# Exploring a nanobody interface with an ASCH domain protein

The target is an ASCH domain-containing protein from Schleiferilactobacillus: MQEWQLHLYQDQFDLLKAGTKTVEIRLRNSDIDKVQPMDIIHFVPAPEDGKHEVAAVVTDINTFDTFEQGLRHFPPTAVGSPAGTSVADMVQAMYKIYTPEQEAMKGVVFFTVNRIMSN

The starting binder is a nanobody, numbered sequentially rather than by an antibody scheme: QVQLQESGGGLVQPGGSLRLSCAASGSGVIIALMGWYRQVPGKERELVATIIDNGVTMFADSARGRFTISRGNAKNTVYLQMNNLKPEDTAVYYCWSYWYRGGYSETWGQGTQVTVSS

Here is the predicted structure of the unmutated complex.
Amino acid sequence: MQEWQLHLYQDQFDLLKAGTKTVEIRLRNSDIDKVQPMDIIHFVPAPEDGKHEVAAVVTDINTFDTFEQGLRHFPPTAVGSPAGTSVADMVQAMYKIYTPEQEAMKGVVFFTVNRIMSN
Amino acid sequence: QVQLQESGGGLVQPGGSLRLSCAASGSGVIIALMGWYRQVPGKERELVATIIDNGVTMFADSARGRFTISRGNAKNTVYLQMNNLKPEDTAVYYCWSYWYRGGYSETWGQGTQVTVSS
Repeated sequence: MQEWQLHLYQDQFDLLKAGTKTVEIRLRNSDIDKVQPMDIIHFVPAPEDGKHEVAAVVTDINTFDTFEQGLRHFPPTAVGSPAGTSVADMVQAMYKIYTPEQEAMKGVVFFTVNRIMSN
Repeated sequence: QVQLQESGGGLVQPGGSLRLSCAASGSGVIIALMGWYRQVPGKERELVATIIDNGVTMFADSARGRFTISRGNAKNTVYLQMNNLKPEDTAVYYCWSYWYRGGYSETWGQGTQVTVSS
């Protein structure tokens, strides 16, 4: 078992803490690819407040070539989007952070997590 | 500090069953995860199964469908029911806990031998 830290924007952090969000999306890279089922992720807000975190265990890992492919696999609320949000709108939201070129070069990973502790 | 007490290992024929138990104790701790790893000599410890406080479970592929994990009534005891045992399940089985008291820590049991042999 390995332990990791990832940052979440405050709205996503709050959804994870509430248990509504259970899936985190990242671009693949050499460090992210080391995460395995049973690892612990300590999620902290961005910007950090030095006080709050949510610890969660990784229960499943799914990789996809595109955000669209992955976003079709999960309900919007699981990935931290409002119920009824279309896949197209969620893909556009991801492209505000990442580029299609990064997606094509790296691929994406979806971490299914379960909260084990928060403060 | 968390302390783990394991029991239930032993010798069993192929196709048989064993039930492992693990009791955790500690003052002022929050136990976040409990579970079982196993180790064959010369190999790294590998996950078998875990359970979190809300009852969610996770299994290695080799255990899925044959093993179940559950909590006792007090939630500080976990059980691993192992059915349809195979010779490749022969290993030392370690109880494991991930817990919090002012910081996160993990604790391992002493291990219990499971031997599946005719």

All structures and outcomes here are computed, not measured, and real binding may differ.

## The CDR2 and CDR3 loops

The binder's Val56, in CDR2, only grazes the target's Asn114. How does Val56→Phe alter the interaction? The predicted interaction is enhanced, and this variant becomes the running best. Phe56 rests against both Thr59 and Asn114 of the target, so the larger ring probably covers surface that valine is too short to reach.

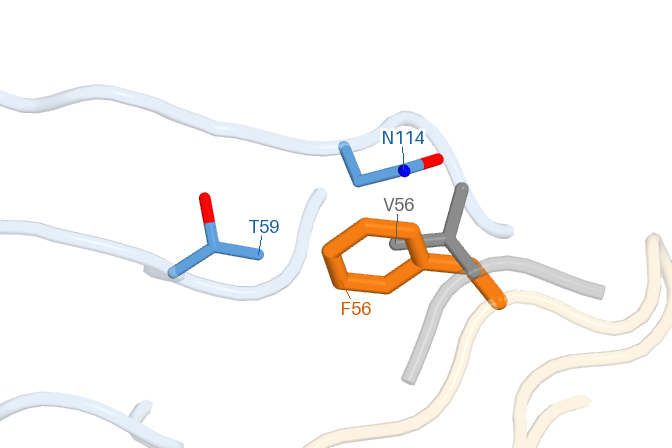
Val56→Phe beside the target's Thr59 and Asn114, with the old side chain in gray, the new one in orange and target residues in blue. Throughout, dashed lines are the polar contacts of just the one model drawn; a bond that most other predictions lack is treated as absent in the text.

In CDR3, Tyr98 packs against the target's Met1, Glu3, Ile40 and Ile116 and hydrogen-bonds to Glu3 and His42, while the binder's Glu106 brushes Met1. Is binding lower or higher after Tyr98→Val/Glu106→Ser? It is predicted to be much lower, and the variant cannot be placed reliably on the target. Valine has neither tyrosine's reach nor its hydroxyl, which makes it the likelier cause, though the two mutations are not separated here.

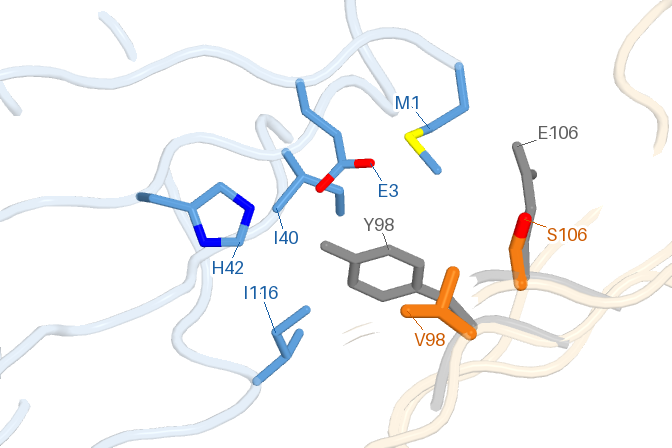
Tyr98→Val/Glu106→Ser, laid onto the earlier design's pose, near the target's Met1, Glu3, Ile40, His42 and Ile116.

Further along CDR3, Tyr100 lies against the target's Met117. What is the verdict on Tyr100→Asp? The prediction is strongly detrimental. Asp100 makes a backbone hydrogen bond to the target's Ser118, and the binder's Tyr104 gains hydrogen bonds to the target's backbone at Ala55 and Ile116. However, positions 100 and 104 both let go of Met117, and CDR2 loses packing on the target's Ile116 and Asn114. The new polar contacts apparently cannot make up for the lost packing.

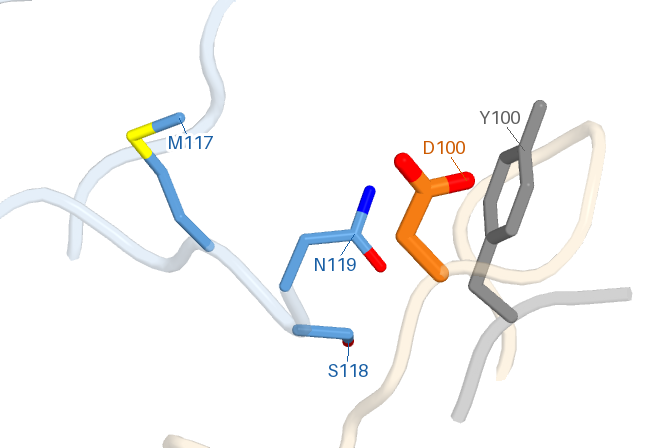
Tyr100→Asp near the target's Met117, Ser118 and Asn119.

## CDR1 and the target's C-terminal strand

Ile30, in CDR1, also touches the target's Met117, and the binder's Glu106 has only its glancing contact with Met1. How would Ile30→Arg/Glu106→Gln change engagement with the target? It strengthens the modelled engagement, and both mutations join the running best. Arg30 keeps the Met117 contact, while Gln106 settles against Met1. Removing a negative charge near the target's Glu3 may help, but either mutation could be responsible.

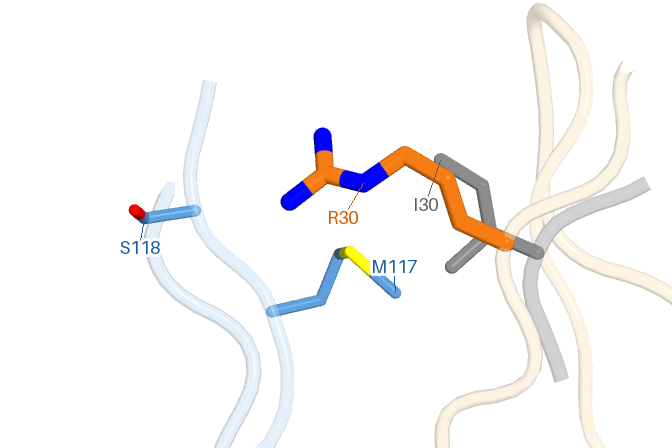
Ile30→Arg near the target's Met117 and Ser118.

The CDR1 neighbors Ala32 and Leu33 both sit against the target's Ile116. How does Ala32→Val/Leu33→Gln change affinity? It probably lowers it sharply, with no dependable pose predicted. A polar amide is a poor partner for isoleucine, and valine's branch close to the backbone might crowd the loop. The pair does not reveal which matters more.

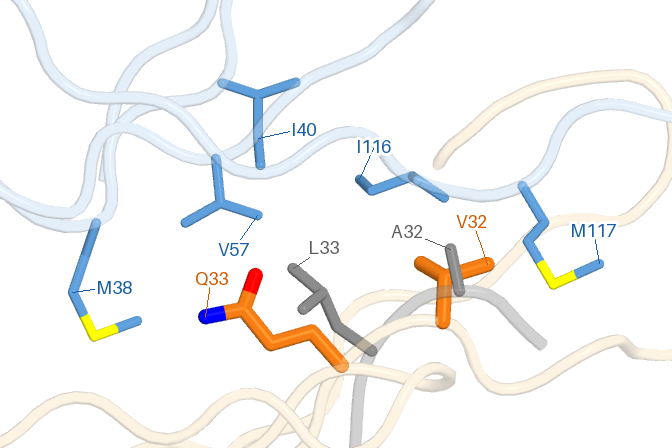
Ala32→Val/Leu33→Gln near the target's Met38, Ile40, Val57, Ile116 and Met117.

In the running best, Arg30 touches the target's Met117, and Phe56 covers its Thr59 and Asn114. What does Arg30→Tyr/Phe56→Leu do to the interaction? It leaves the predicted interaction about the same, so the running best stands. Tyr30 keeps Met117 and adds a hydrogen bond to the backbone of the target's Ile116, while Leu56 keeps Asn114 but no longer reaches Thr59. A gain and a loss may cancel, or both may be small.

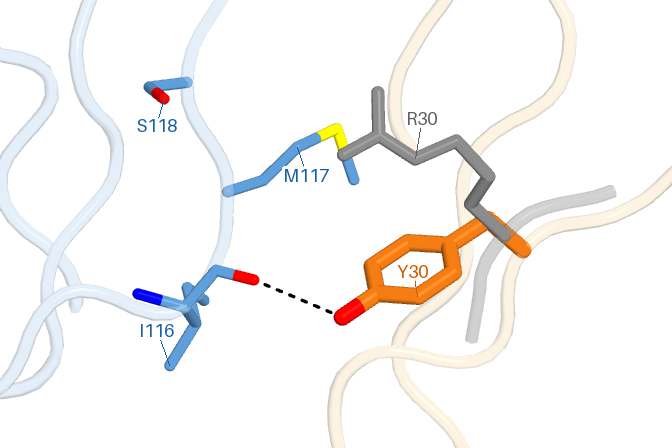
Arg30→Tyr near the target's Ile116, Met117 and Ser118.

The binder's Ala32 offers just a methyl group to the target's Ile116. Is binding lower or higher after Ala32→Leu alone? Predicted binding is higher, and Leu32 is carried forward. It contacts both Ile116 and Met117, apparently filling spare room beside two hydrophobic side chains. Size alone at position 32 is therefore unlikely to explain the earlier result with valine and glutamine.

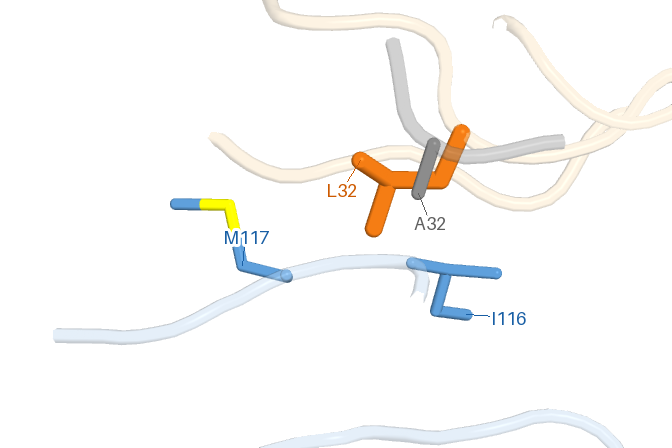
Ala32→Leu beside the target's Ile116 and Met117.

## The surface from the target's Met38 to Glu3

Met58, in CDR2, spreads across the target's Met38, Val57 and Thr59, while the binder's Arg30 leans on Met117. What is the verdict on Arg30→Met/Met58→Lys? It is computed to be very detrimental. Met30 still touches Met117, but Lys58 keeps only Met38, and a hydrogen bond from the binder's framework Tyr37 to the backbone of the target's Met1 disappears. A charge on this largely nonpolar patch is a plausible cause, although position 30 may contribute.

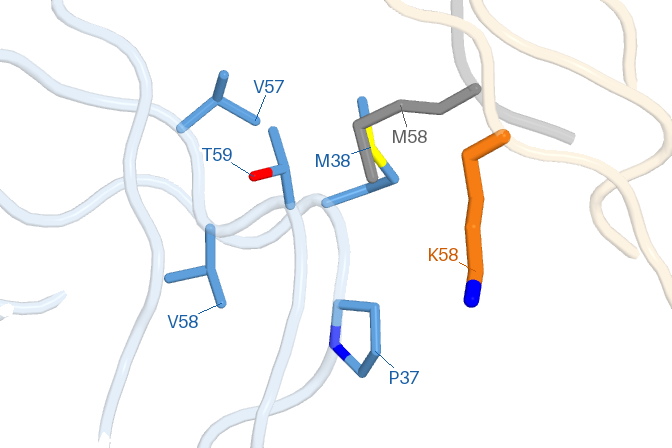
Met58→Lys near the target's Pro37, Met38, Val57, Val58 and Thr59.

The binder's Tyr98 holds its hydrogen bonds to the target's Glu3 and His42. Nearby, the binder's Tyr104 lies on His42, Glu53, Ala55 and Met117 and hydrogen-bonds to Glu53. How would Tyr98→Leu/Tyr104→Asn change engagement? It greatly weakens predicted engagement, leaving no trustworthy model of the complex. Two broad rings give way to smaller side chains, which probably strips away much of CDR3's contact surface.

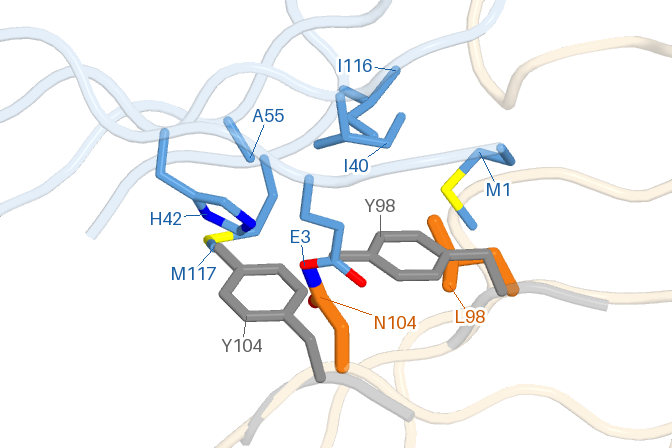
Tyr98→Leu/Tyr104→Asn near the target's Met1, Glu3, Ile40, His42, Ala55, Ile116 and Met117.

The binder's Met58 covers the patch around the target's Met38, and Tyr98 bridges Met1, Glu3, Ile40, His42 and Ile116. How does Met58→Trp/Tyr98→Met change affinity? The expected affinity falls steeply. Trp58 touches the target's Pro37 and Met38 instead of reaching Val57 and Thr59. Met98 retains only Ile40, which the binder's Leu33 now also contacts. Losing the hydrogen bonds at position 98 seems costly, but tryptophan may share the blame.

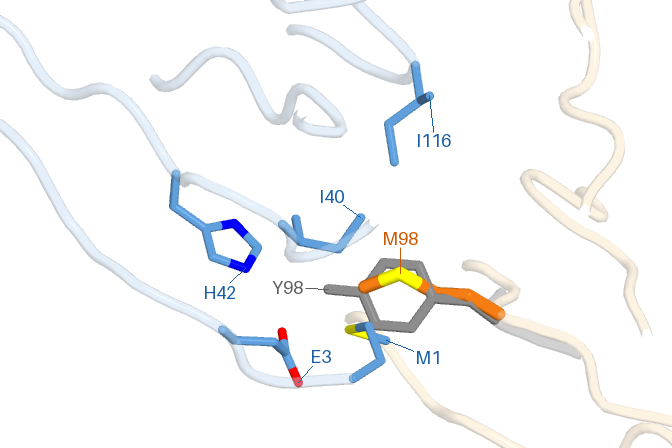
Tyr98→Met near the target's Met1, Glu3, Ile40, His42 and Ile116.

The binder's Tyr98 combines polar bonds to the target's Glu3 and His42 with packing on Met1, Ile40 and Ile116. How does Tyr98→Leu on its own alter the interaction? The predicted interaction is severely diminished, and no convincing pose emerges. This time the effect belongs to position 98 alone. Hydrophobicity seems insufficient here, since leucine lacks both the flat ring and the hydroxyl at its tip.

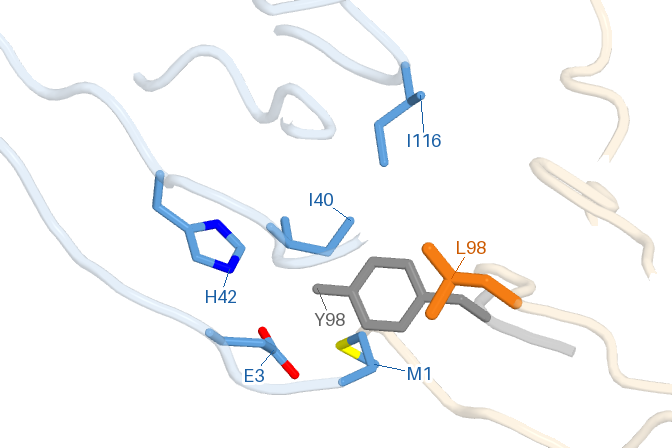
Tyr98→Leu near the target's Met1, Glu3, Ile40, His42 and Ile116.

The binder's Trp96 packs on the target's Met1, beside Tyr98 and its bonds to Glu3 and His42. Is binding lower or higher after Trp96→Phe/Tyr98→Arg? The prediction is far lower, and the binder's placement is again uncertain. Arginine could in principle pair with Glu3, but it is probably a poor substitute for a ring among nonpolar side chains. The effect of the smaller Phe96 cannot be separated out.

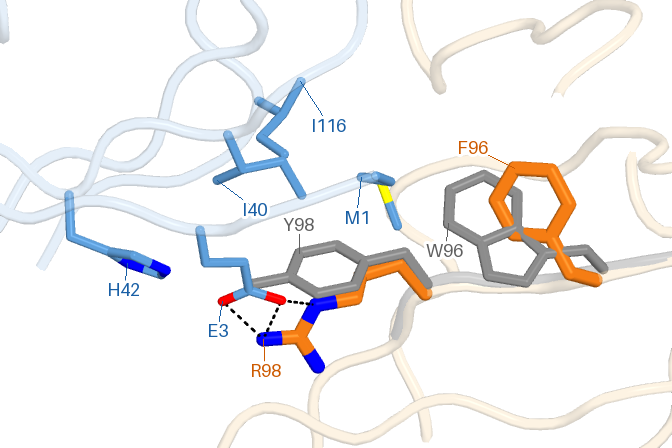
Trp96→Phe/Tyr98→Arg near the target's Met1, Glu3, Ile40, His42 and Ile116.

Back in CDR1, Leu33 rests on the target's Ile116. What is the verdict on Leu33→His? It is markedly detrimental in the model. His33 contacts the target's Met38 and Val57 instead, the binder's Trp96 picks up Met38, and Tyr37 loses its hydrogen bond to the Met1 backbone. Together with the glutamine variant, this suggests that polar side chains fit poorly at position 33.

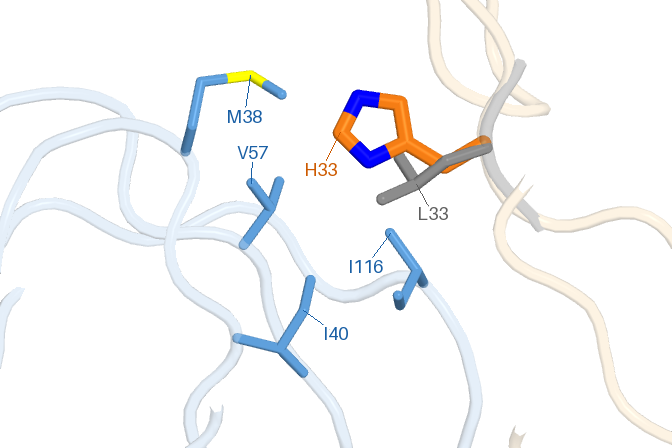
Leu33→His near the target's Met38, Ile40, Val57 and Ile116.

## The flanks of the interface

On one flank, the binder's Met58 touches the target's Met38, Val57 and Thr59. On the other, Tyr104 covers His42, Glu53, Ala55 and Met117 and hydrogen-bonds to Glu53. How would Met58→Tyr/Tyr104→Phe change engagement? It leaves computed engagement essentially unchanged, and neither mutation is adopted from this variant. Tyr58 contacts the target's Pro37 and Met38, and Phe104 keeps all its partners but Glu53. Elsewhere, the binder's Leu33 gains Ile40, Ile52 loses Ile116, and Tyr37 loses its bond to Met1. The hydroxyl at position 104 appears dispensable.

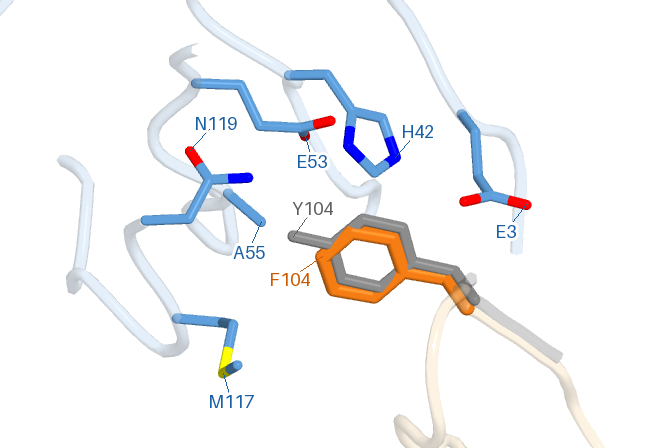
Tyr104→Phe near the target's Glu3, His42, Glu53, Ala55, Met117 and Asn119.

Met34, in CDR1, makes no lasting contact with the target, whereas the binder's Tyr104 has its broad footprint and its bond to the target's Glu53. How does Met34→Arg/Tyr104→Phe change affinity? It probably raises it, according to the prediction, and both mutations enter the running best. Phe104 packs on the target's His42, Glu53, Ala55 and Met117 without the hydrogen bond, and Arg34 makes no lasting contact either. The contacts do not explain the gain, and neither mutation can be credited alone.

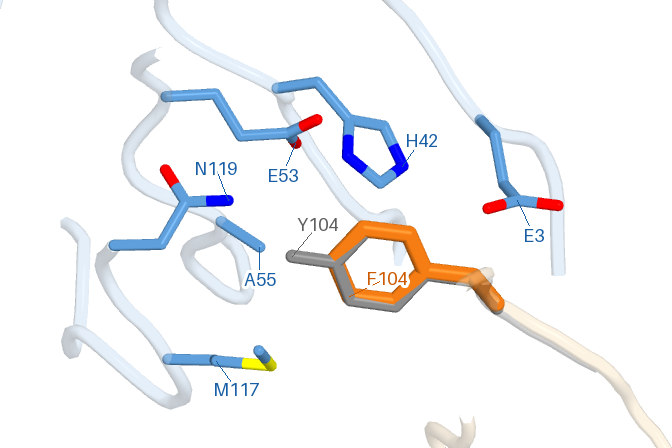
Tyr104→Phe beside the target's His42, Glu53, Ala55 and Met117.

In this updated binder, Tyr100 still lies against the target's Met117. What does Tyr100→Asp do to the interaction now? The modelled interaction is greatly diminished. Asp100 finds no steady partner on the target. The same outcome in two backgrounds suggests that a short, charged side chain cannot replace a ring against methionine.

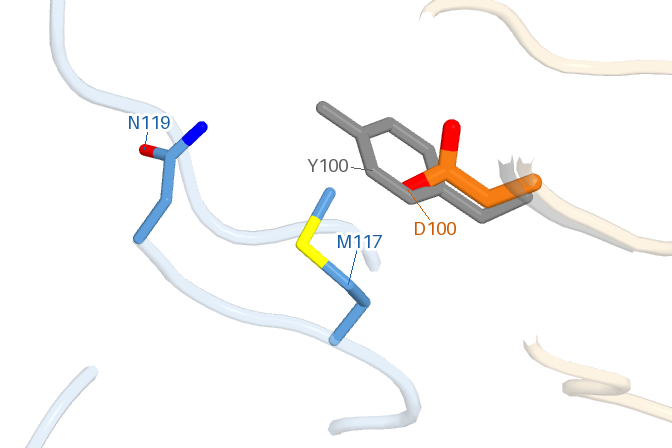
Tyr100→Asp near the target's Met117 and Asn119.

In CDR2, Phe56 now rests on the target's Thr59, and Met58 spans Met38, Val57 and Thr59. Is binding lower or higher after Phe56→Leu/Met58→Tyr? It is expected to be lower. Leu56 only skims the target's Asn114, Tyr58 keeps just Met38, and the binder's Tyr37 loses its bond to Met1. Each mutation appeared earlier in a neutral pair, but in each case the other CDR2 residue was left unchanged. Here neither position covers Thr59, which may account for the drop.

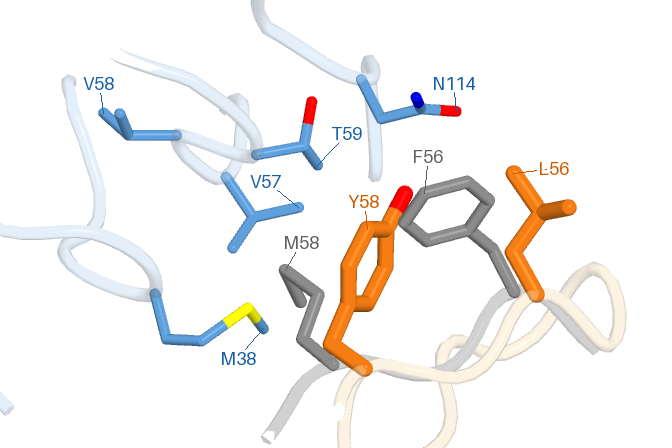
Phe56→Leu/Met58→Tyr near the target's Met38, Val57, Val58, Thr59 and Asn114.

The binder's Arg30 now only brushes the target's Ile116 and Met117, while Gln106 packs on Met1. What is the verdict on Arg30→Ser/Gln106→Glu? The computed effect is detrimental. Ser30 makes no steady contact, and Glu106 keeps Met1 but places its negative charge near the target's Glu3. Repulsion would fit the earlier gain with glutamine, though position 30 changes in both comparisons.

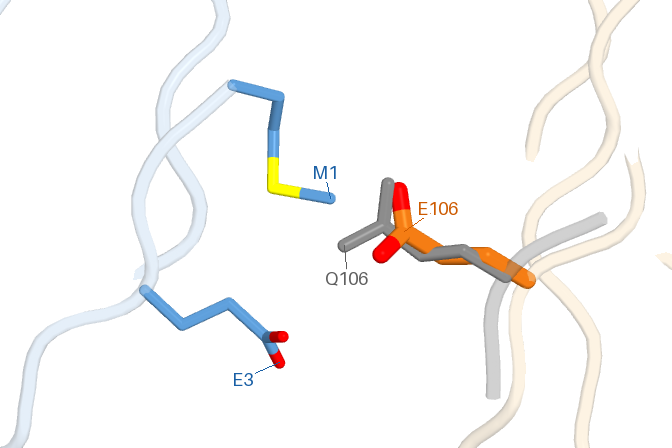
Gln106→Glu near the target's Met1 and Glu3.

The ring of the binder's Tyr100 covers the target's Met117. How would Tyr100→Pro change engagement? It drastically weakens predicted engagement, and no reliable pose is found. Proline removes the aromatic surface and constrains the backbone, so it may also distort the loop that carries Tyr98 and Phe104.

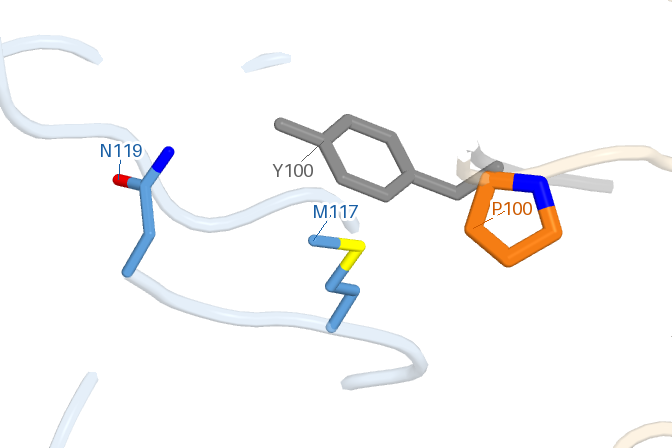
Tyr100→Pro, laid onto the earlier design's pose, near the target's Met117 and Asn119.

## The interface as a whole

The best design overall carries Ile30→Arg/Ala32→Leu/Met34→Arg/Val56→Phe/Tyr104→Phe/Glu106→Gln. It is predicted to bind far better than the starting nanobody, with a confidently modelled interface.

Its sequence is: QVQLQESGGGLVQPGGSLRLSCAASGSGVRILLRGWYRQVPGKERELVATIIDNGFTMFADSARGRFTISRGNAKNTVYLQMNNLKPEDTAVYYCWSYWYRGGFSQTWGQGTQVTVSS

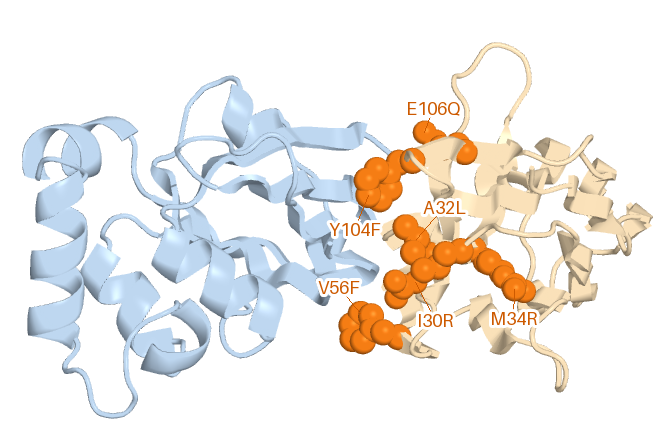
The final complex, with the target in pale blue, the binder in pale orange and the side chains that differ from the start as orange spheres.

The predictions favor a binder that covers this target's exposed strands with nonpolar and aromatic side chains, anchored by Tyr98. That residue combines packing with hydrogen bonds to the target's Glu3 and His42, and every variant replacing it fares much worse. Around the target's Ile116 and Met117, they favor leucines at binder positions 32 and 33, tyrosine at 100 and a ring at 104, where the hydroxyl seems optional.

On the CDR2 side, Phe56 and Met58 are favored for covering the target's Thr59, Val57 and Met38, supported by the binder's Leu47, Thr50 and Ile52. The binder's Tyr37, Trp96 and Gln106 hold the target's Met1. The arginines at binder positions 30 and 34 are retained, but their individual value is unknown.

The predictions argue against replacing Tyr98, putting aspartate or proline at 100, and placing polar side chains at 33. More tentatively, since the evidence comes from paired mutations, they also disfavor lysine at 58, a negative charge at 106 and leaving the target's Thr59 uncovered.